# An antibody Fv at the surface of an autophagy-related protein

The starting design was an antibody Fv whose heavy and light loops lay across a helix and the neighbouring strands of its target, a eukaryotic autophagy-related protein. All structures and outcomes here were predicted computationally, and none was tested by experiment.

Target sequence: MAKSYFKQEHEFEKRRAEAARIRDKYPERIPVIVEKAERSDIPNIDKKKYLVPADLTVGQFVYVIRKRIKLSAEKAIFIFVDNVLPPTGAIMSAIYDEKKDADGFLYVTYSGENTFGYQISPQL

Starting design: VH: QVQLVQSGAEVKKPGSSVKVSCKASGGTISPAYISWVRQAPGQGLEYLGYIIALYGLKNYNEKFKGRVTITADKSTSTAYMELSSLRSEDTAVYYCARHVPATPESPIDEYVWGQGTMVTVSS VL: DVVMTQSPLSLPVTLGQPASISCRSSQSFVEWDGDTEINWFQQRPGQSPRRLIYKISNRASGVPDRFSGSGSGTDFTLKISRVEAEDVGVYYCMQEQYFKATFGQGTKLEIK

Residues are numbered sequentially along each chain, without an antibody numbering scheme, and binder residues are marked heavy or light.

In CDR-H2, heavy Ile52, Tyr55 and Leu57 gathered around target Tyr63 on the helix, while CDR-H3 reached the target loop carrying Lys70 and Ser72. Light Trp32 covered a hydrophobic patch formed by target Leu51, Val52, Pro53, Leu56, Phe61 and Val64, with light Phe99 alongside. Salt bridges joined light Glu37 to target Lys67 and light Lys100 to target Asp55.

## CDR-L3 and CDR-H2 around the target helix

The change light p.Lys100Leu left the Fv a much weaker predicted binder than the start. The lysine had paired with target Asp55, which uncharged leucine cannot do. That loss was a plausible cause, although the variant could not be placed reliably on the target.

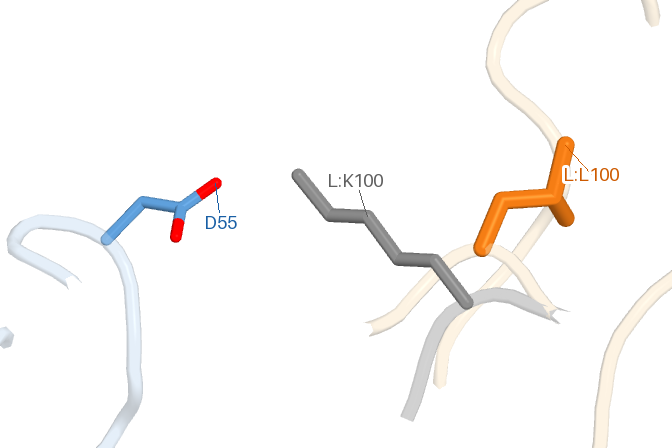
Light p.Lys100Leu near target Asp55, overlaid on the earlier pose, with the old side chain gray, the new one orange and target residues blue. These views use one predicted model apiece and draw its polar contacts as dashes; the discussion ignores those that don't recur across predictions.

Heavy p.Tyr55Arg seemed to hurt predicted binding badly. Tyrosine had rested against target Tyr63 and Arg66 and hydrogen-bonded to the latter. No dependable arrangement emerged for the variant, but arginine would remove the ring and bring a positive charge close to another.

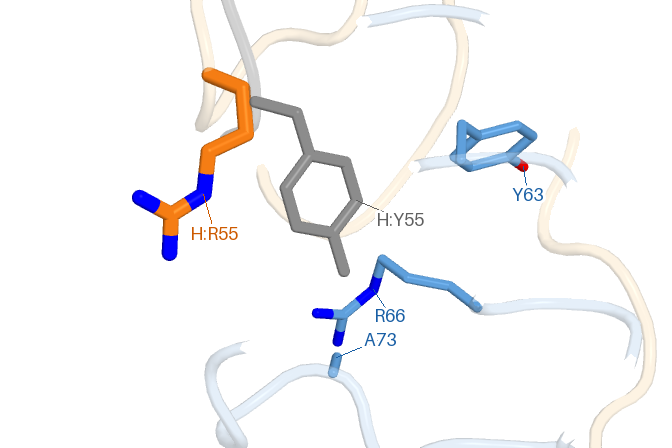
Heavy p.Tyr55Arg, overlaid on the earlier pose, with target Tyr63, Arg66 and Ala73.

With heavy p.Ile52Phe in place, modelled binding fell steeply. Isoleucine had fitted against target Tyr63, and the larger, rigid ring may have crowded that spot. The new pose was too uncertain to confirm this.

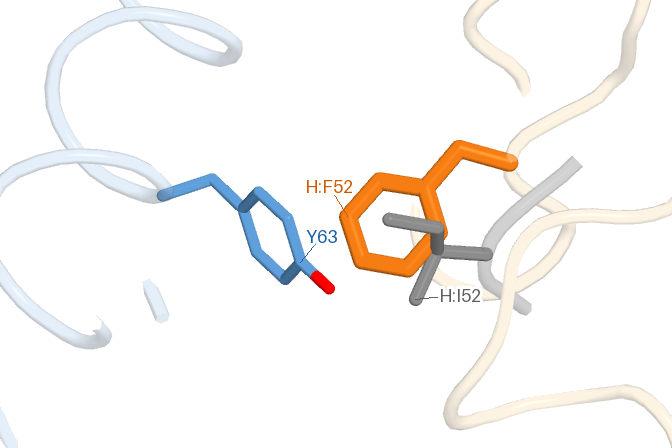
Heavy p.Ile52Phe beside target Tyr63.

For heavy p.Tyr55Val, expected binding was far lower, again without a trustworthy pose. Valine adds no charge, so repulsion from target Arg66 could not explain both results at this position. More likely the site needed the reach, ring and hydroxyl that tyrosine combines. The start remained the running best.

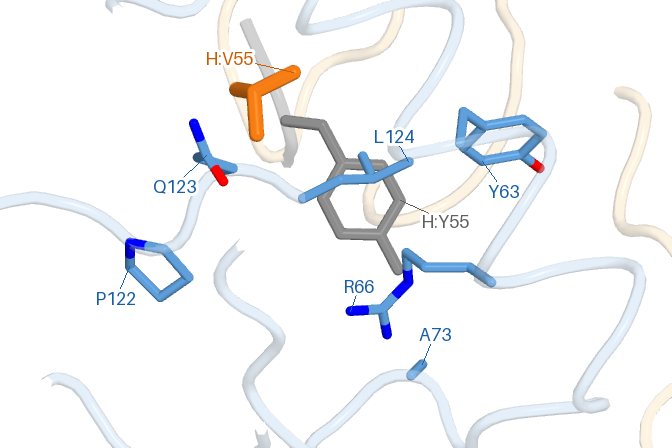
Heavy p.Tyr55Val with target residues including Tyr63, Arg66, Ala73 and Leu124.

Judged against the running best, the light p.Phe99Leu design had a far firmer predicted hold. Phenylalanine had touched target Leu56, Gln60, Tyr63 and Val64; leucine kept Gln60 and Tyr63, and the Fv shifted. Heavy Pro101 met target Lys67, light Glu31 formed a salt bridge with target Arg21, and light Trp32 left target Val52 and Pro53 and reached Ile22. Heavy Pro104 drew back from target Lys70.

A smaller hydrophobic side chain apparently let the whole binder settle differently, so the benefit probably arose away from the changed residue. This design became the running best.

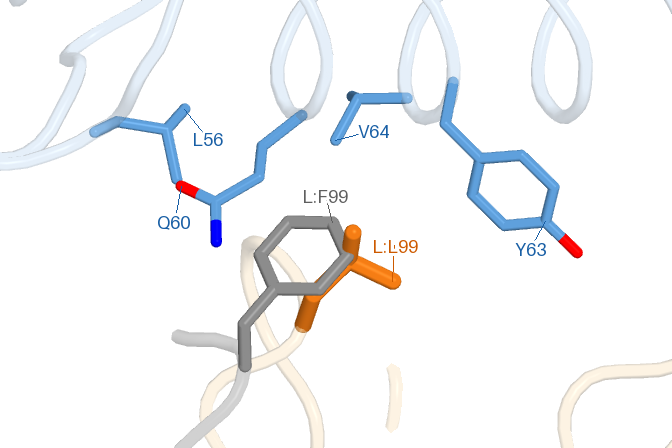
Light p.Phe99Leu with target Leu56, Gln60, Tyr63 and Val64.

Made on this new background, the light p.Lys100Leu variant was predicted to bind far less tightly than the running best. Here the lysine had lain against target Pro53 as well as pairing with Asp55, and leucine again yielded no reliable placement. The repeat suggested that a hydrophobic side chain could not stand in for the charge.

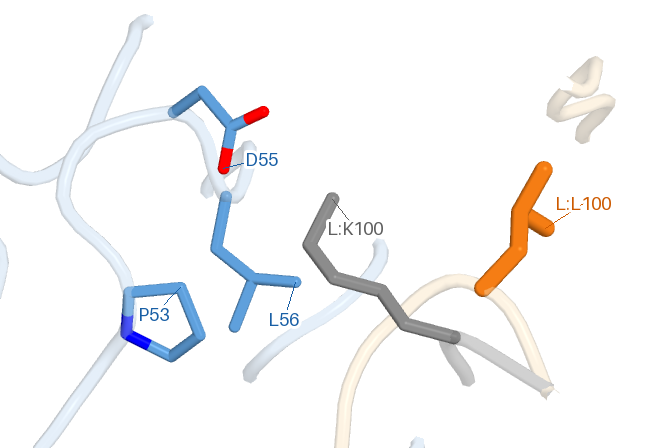
Light p.Lys100Leu, overlaid on the earlier pose, with target Pro53, Asp55 and Leu56.

## CDR-H3 and CDR-L1 on the flanks

Heavy p.Pro104Lys + light p.Gly34Ser made the Fv a stronger predicted binder. Where proline had only grazed target Lys70, the lysine formed a backbone-to-backbone hydrogen bond with it and leaned on target Pro43. Heavy Thr103 also settled against target Lys70, Leu71 and Ser72. Light position 34 stayed marginal, skimming target Lys49 instead of Lys47, Tyr50 and Arg68. Meanwhile light Gln27 lost its hydrogen bond to target Arg29, and light Asp35 its salt bridge to target Arg68.

Replacing proline frees the backbone and restores an amide hydrogen, which may have helped the loop fit, but neither change was tested alone. Both were carried forward in the running best.

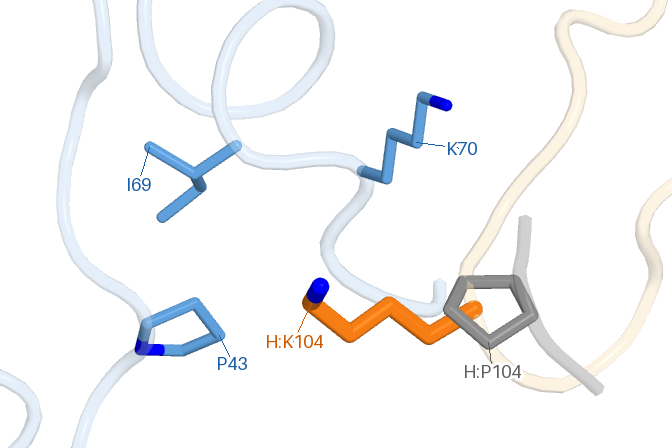
Heavy p.Pro104Lys with target Pro43, Ile69 and Lys70.

Light p.Trp32Gln appeared to do great harm to computed binding. By this stage the tryptophan occupied a pocket lined by target Glu18, Ile22, Pro31, Lys49, Tyr50 and Phe105. Glutamine merely brushed target Lys47, the pose moved, and light Ser28 and Phe29 let go of target Tyr26. The broad indole ring probably anchored CDR-L1 in a way that a smaller, polar amide could not.

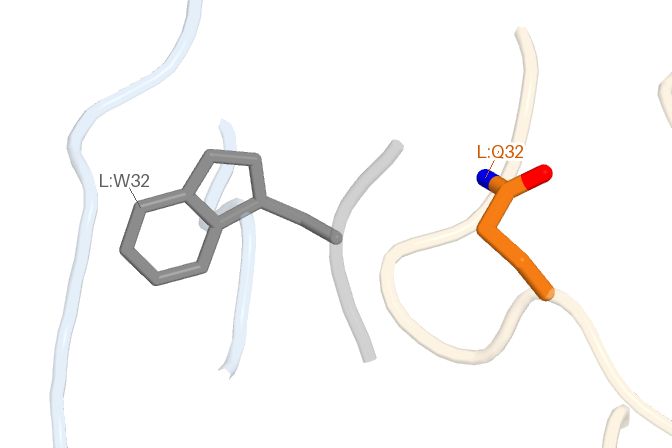
Light p.Trp32Gln, with the old binder overlaid on the new pose.

With heavy p.Tyr33Glu + heavy p.Lys104Glu in place, predicted binding stayed about level. Heavy Tyr33 had scarcely reached target Tyr63, whereas glutamate packed against it, hydrogen-bonded to it and paired with target Lys67. Heavy Glu104 gave up target Pro43 but kept the backbone bond to Lys70 and added a salt bridge to Lys75.

That backbone bond thus survived a reversal of side-chain charge. The new ion pairs may have only repaid the cost of taking charges out of water, and the pair of changes was not kept.

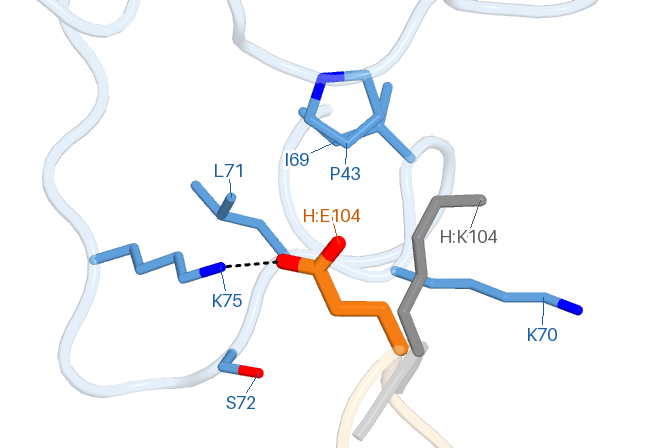
Heavy p.Lys104Glu with target residues including Pro43, Lys70 and Lys75.

For heavy p.Pro101Asp + light p.Ser28Thr, modelled binding was steady. Aspartate lay against target Lys67 as proline had, and it was light Glu96 that gained a salt bridge to that lysine. Threonine lost the backbone hydrogen bond that serine had made to target Tyr26. Gains and losses may have cancelled, or both changes may have mattered little; neither was adopted.

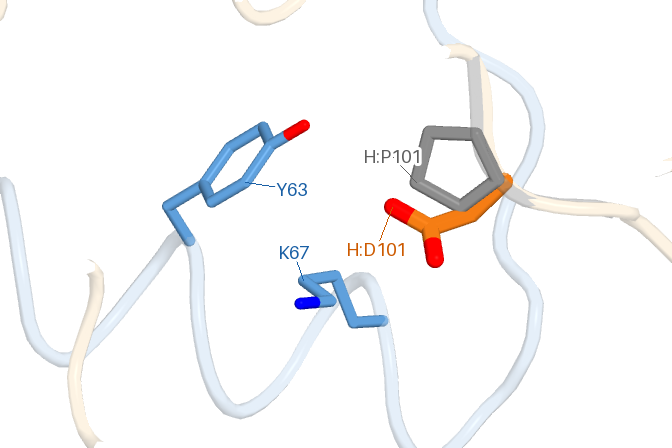
Heavy p.Pro101Asp with target Tyr63 and Lys67.

Compared with the running best, the light p.Ser34Glu design had an expected grip that was neither firmer nor looser. Serine had hardly met target Lys49, while glutamate paired with target Lys47, rested on Leu51 and hydrogen-bonded to its backbone. However, light Phe29 came away from target Tyr26, Arg29 and Leu51. The loop seemed to have traded one attachment for another, and serine stayed.

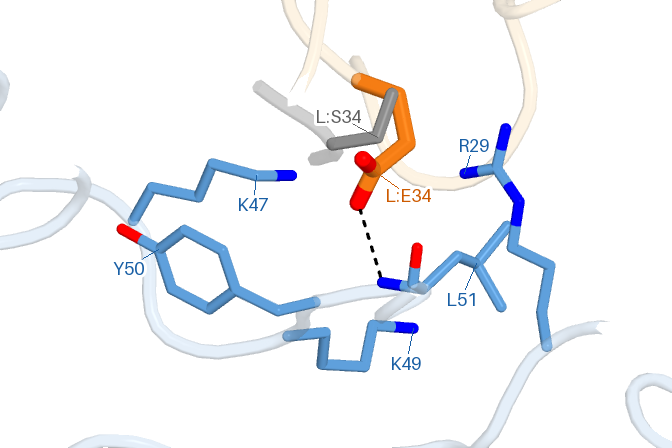
Light p.Ser34Glu with target Arg29, Lys47, Lys49, Tyr50 and Leu51.

## CDR-L3 at the hydrophobic patch

The light p.Tyr98Thr variant was computed to bind much less tightly than the running best. Tyrosine had by now taken over the patch first covered by light Trp32, contacting target Tyr50, Leu51, Val52, Pro53, Leu56, Phe61 and Val64 and hydrogen-bonding to the Leu51 backbone. Threonine retained only target Pro53, and CDR-L1 loosened from target Tyr26. Although threonine also carries a hydroxyl, it was presumably too short to fill this space.

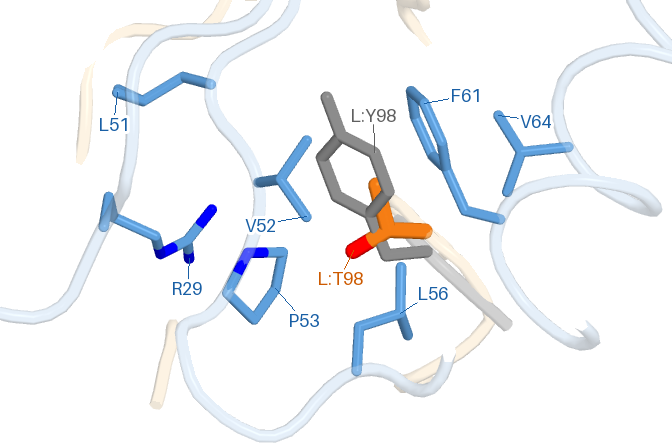
Light p.Tyr98Thr with target residues including Leu51, Pro53, Phe61 and Val64.

## The heavy loops along the helix and adjoining loop

Heavy p.Ile52Val + heavy p.Ala102Trp left an about equally good predicted binder. Valine preserved the packing on target Tyr63, consistent with a site that accepted a compact branched residue more readily than phenylalanine. Tryptophan lay against target Lys70, which alanine had only skimmed, but heavy Lys104 lost its backbone bond there and its contact with target Pro43. The added bulk may simply have displaced existing interactions, and the running best was unchanged.

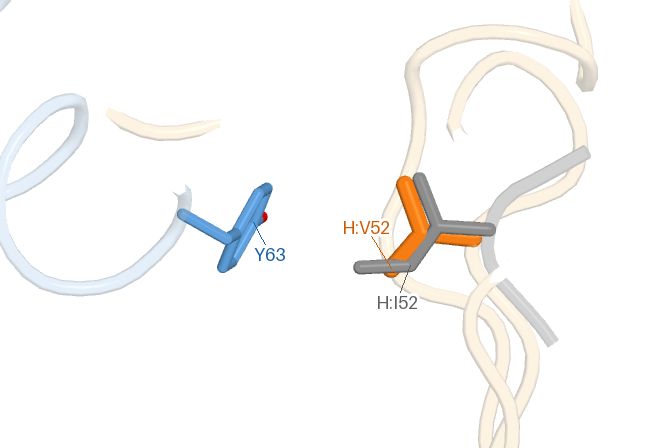
Heavy p.Ile52Val beside target Tyr63.

Heavy p.Leu57Tyr seemed to weaken predicted binding severely. Leucine had nestled against target Gly59, Gln60 and Tyr63, and tyrosine kept Gly59 and Tyr63. That small local difference hardly explained the outcome. Across the interface, however, light Ser28 and Phe29 lost contact with target Tyr26, hinting that the larger ring disturbed how the Fv sat.

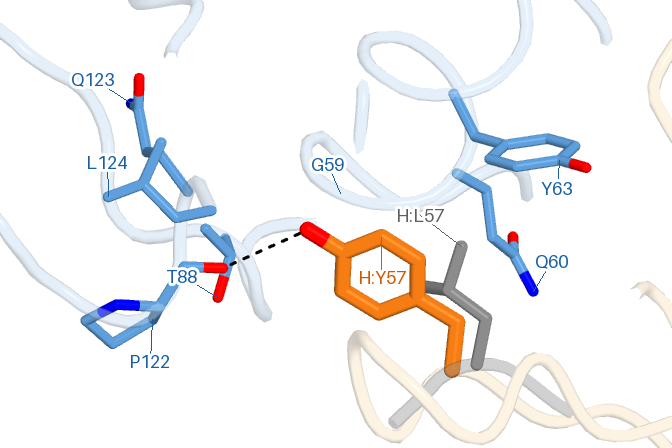
Heavy p.Leu57Tyr with target residues including Gly59, Gln60 and Tyr63.

With heavy p.Thr103Gln in place, computed binding remained about level. Threonine had packed along target Lys70, Leu71 and Ser72, which glutamine touched only faintly. Heavy Glu105 lost its salt bridge to target Lys75, while light Asp35 gained one to target Lys67. This edge of the interface appeared forgiving, but the change was not carried forward.

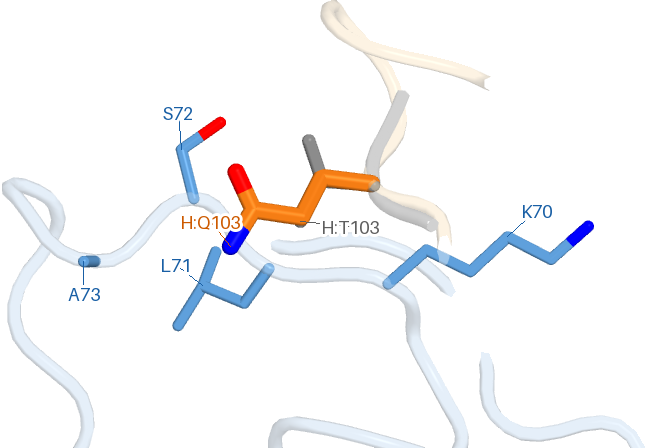
Heavy p.Thr103Gln with target Lys70, Leu71, Ser72 and Ala73.

## The interface as a whole

The best design overall was light p.Phe99Leu + heavy p.Pro104Lys + light p.Gly34Ser. It had a confidently modelled interface and was predicted to bind far better than the start.

Final design: VH: QVQLVQSGAEVKKPGSSVKVSCKASGGTISPAYISWVRQAPGQGLEYLGYIIALYGLKNYNEKFKGRVTITADKSTSTAYMELSSLRSEDTAVYYCARHVPATKESPIDEYVWGQGTMVTVSS VL: DVVMTQSPLSLPVTLGQPASISCRSSQSFVEWDSDTEINWFQQRPGQSPRRLIYKISNRASGVPDRFSGSGSGTDFTLKISRVEAEDVGVYYCMQEQYLKATFGQGTKLEIK

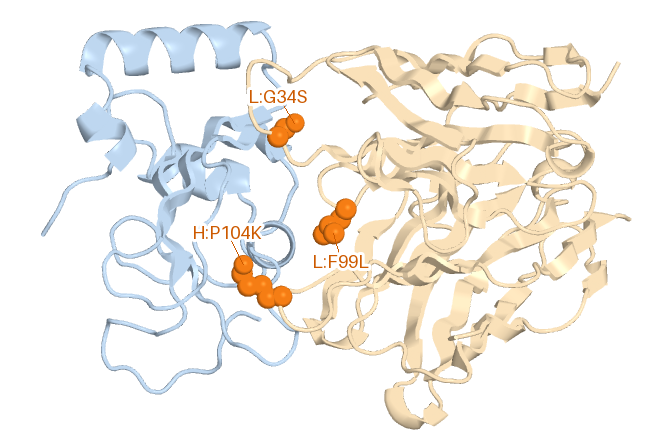
The final complex, with the target pale blue, the binder pale orange and side chains that differ from the start as orange spheres.

The predictions favored large aromatic anchors in the target's hydrophobic pockets: light Trp32 near target Ile22 and Phe105, and light Tyr98 near target Leu51 and Phe61. Around target Tyr63 they favored heavy Tyr55, which also hydrogen-bonded to target Arg66, together with moderately sized aliphatic residues at heavy 52, heavy 57 and light 99. Acidic side chains at light 31, 33 and 37 and heavy 105 faced basic target residues, although these positions were never varied. Lysine was preferred to leucine at light 100 in both backgrounds tried, even though it was not among the final design's main contacts.

The predictions argued against shrinking the aromatic anchors, replacing heavy Tyr55, or putting rings in the aliphatic positions along the helix. CDR-H3 tolerated more variety, but designs that added salt bridges while giving up other contacts brought no expected gain in binding.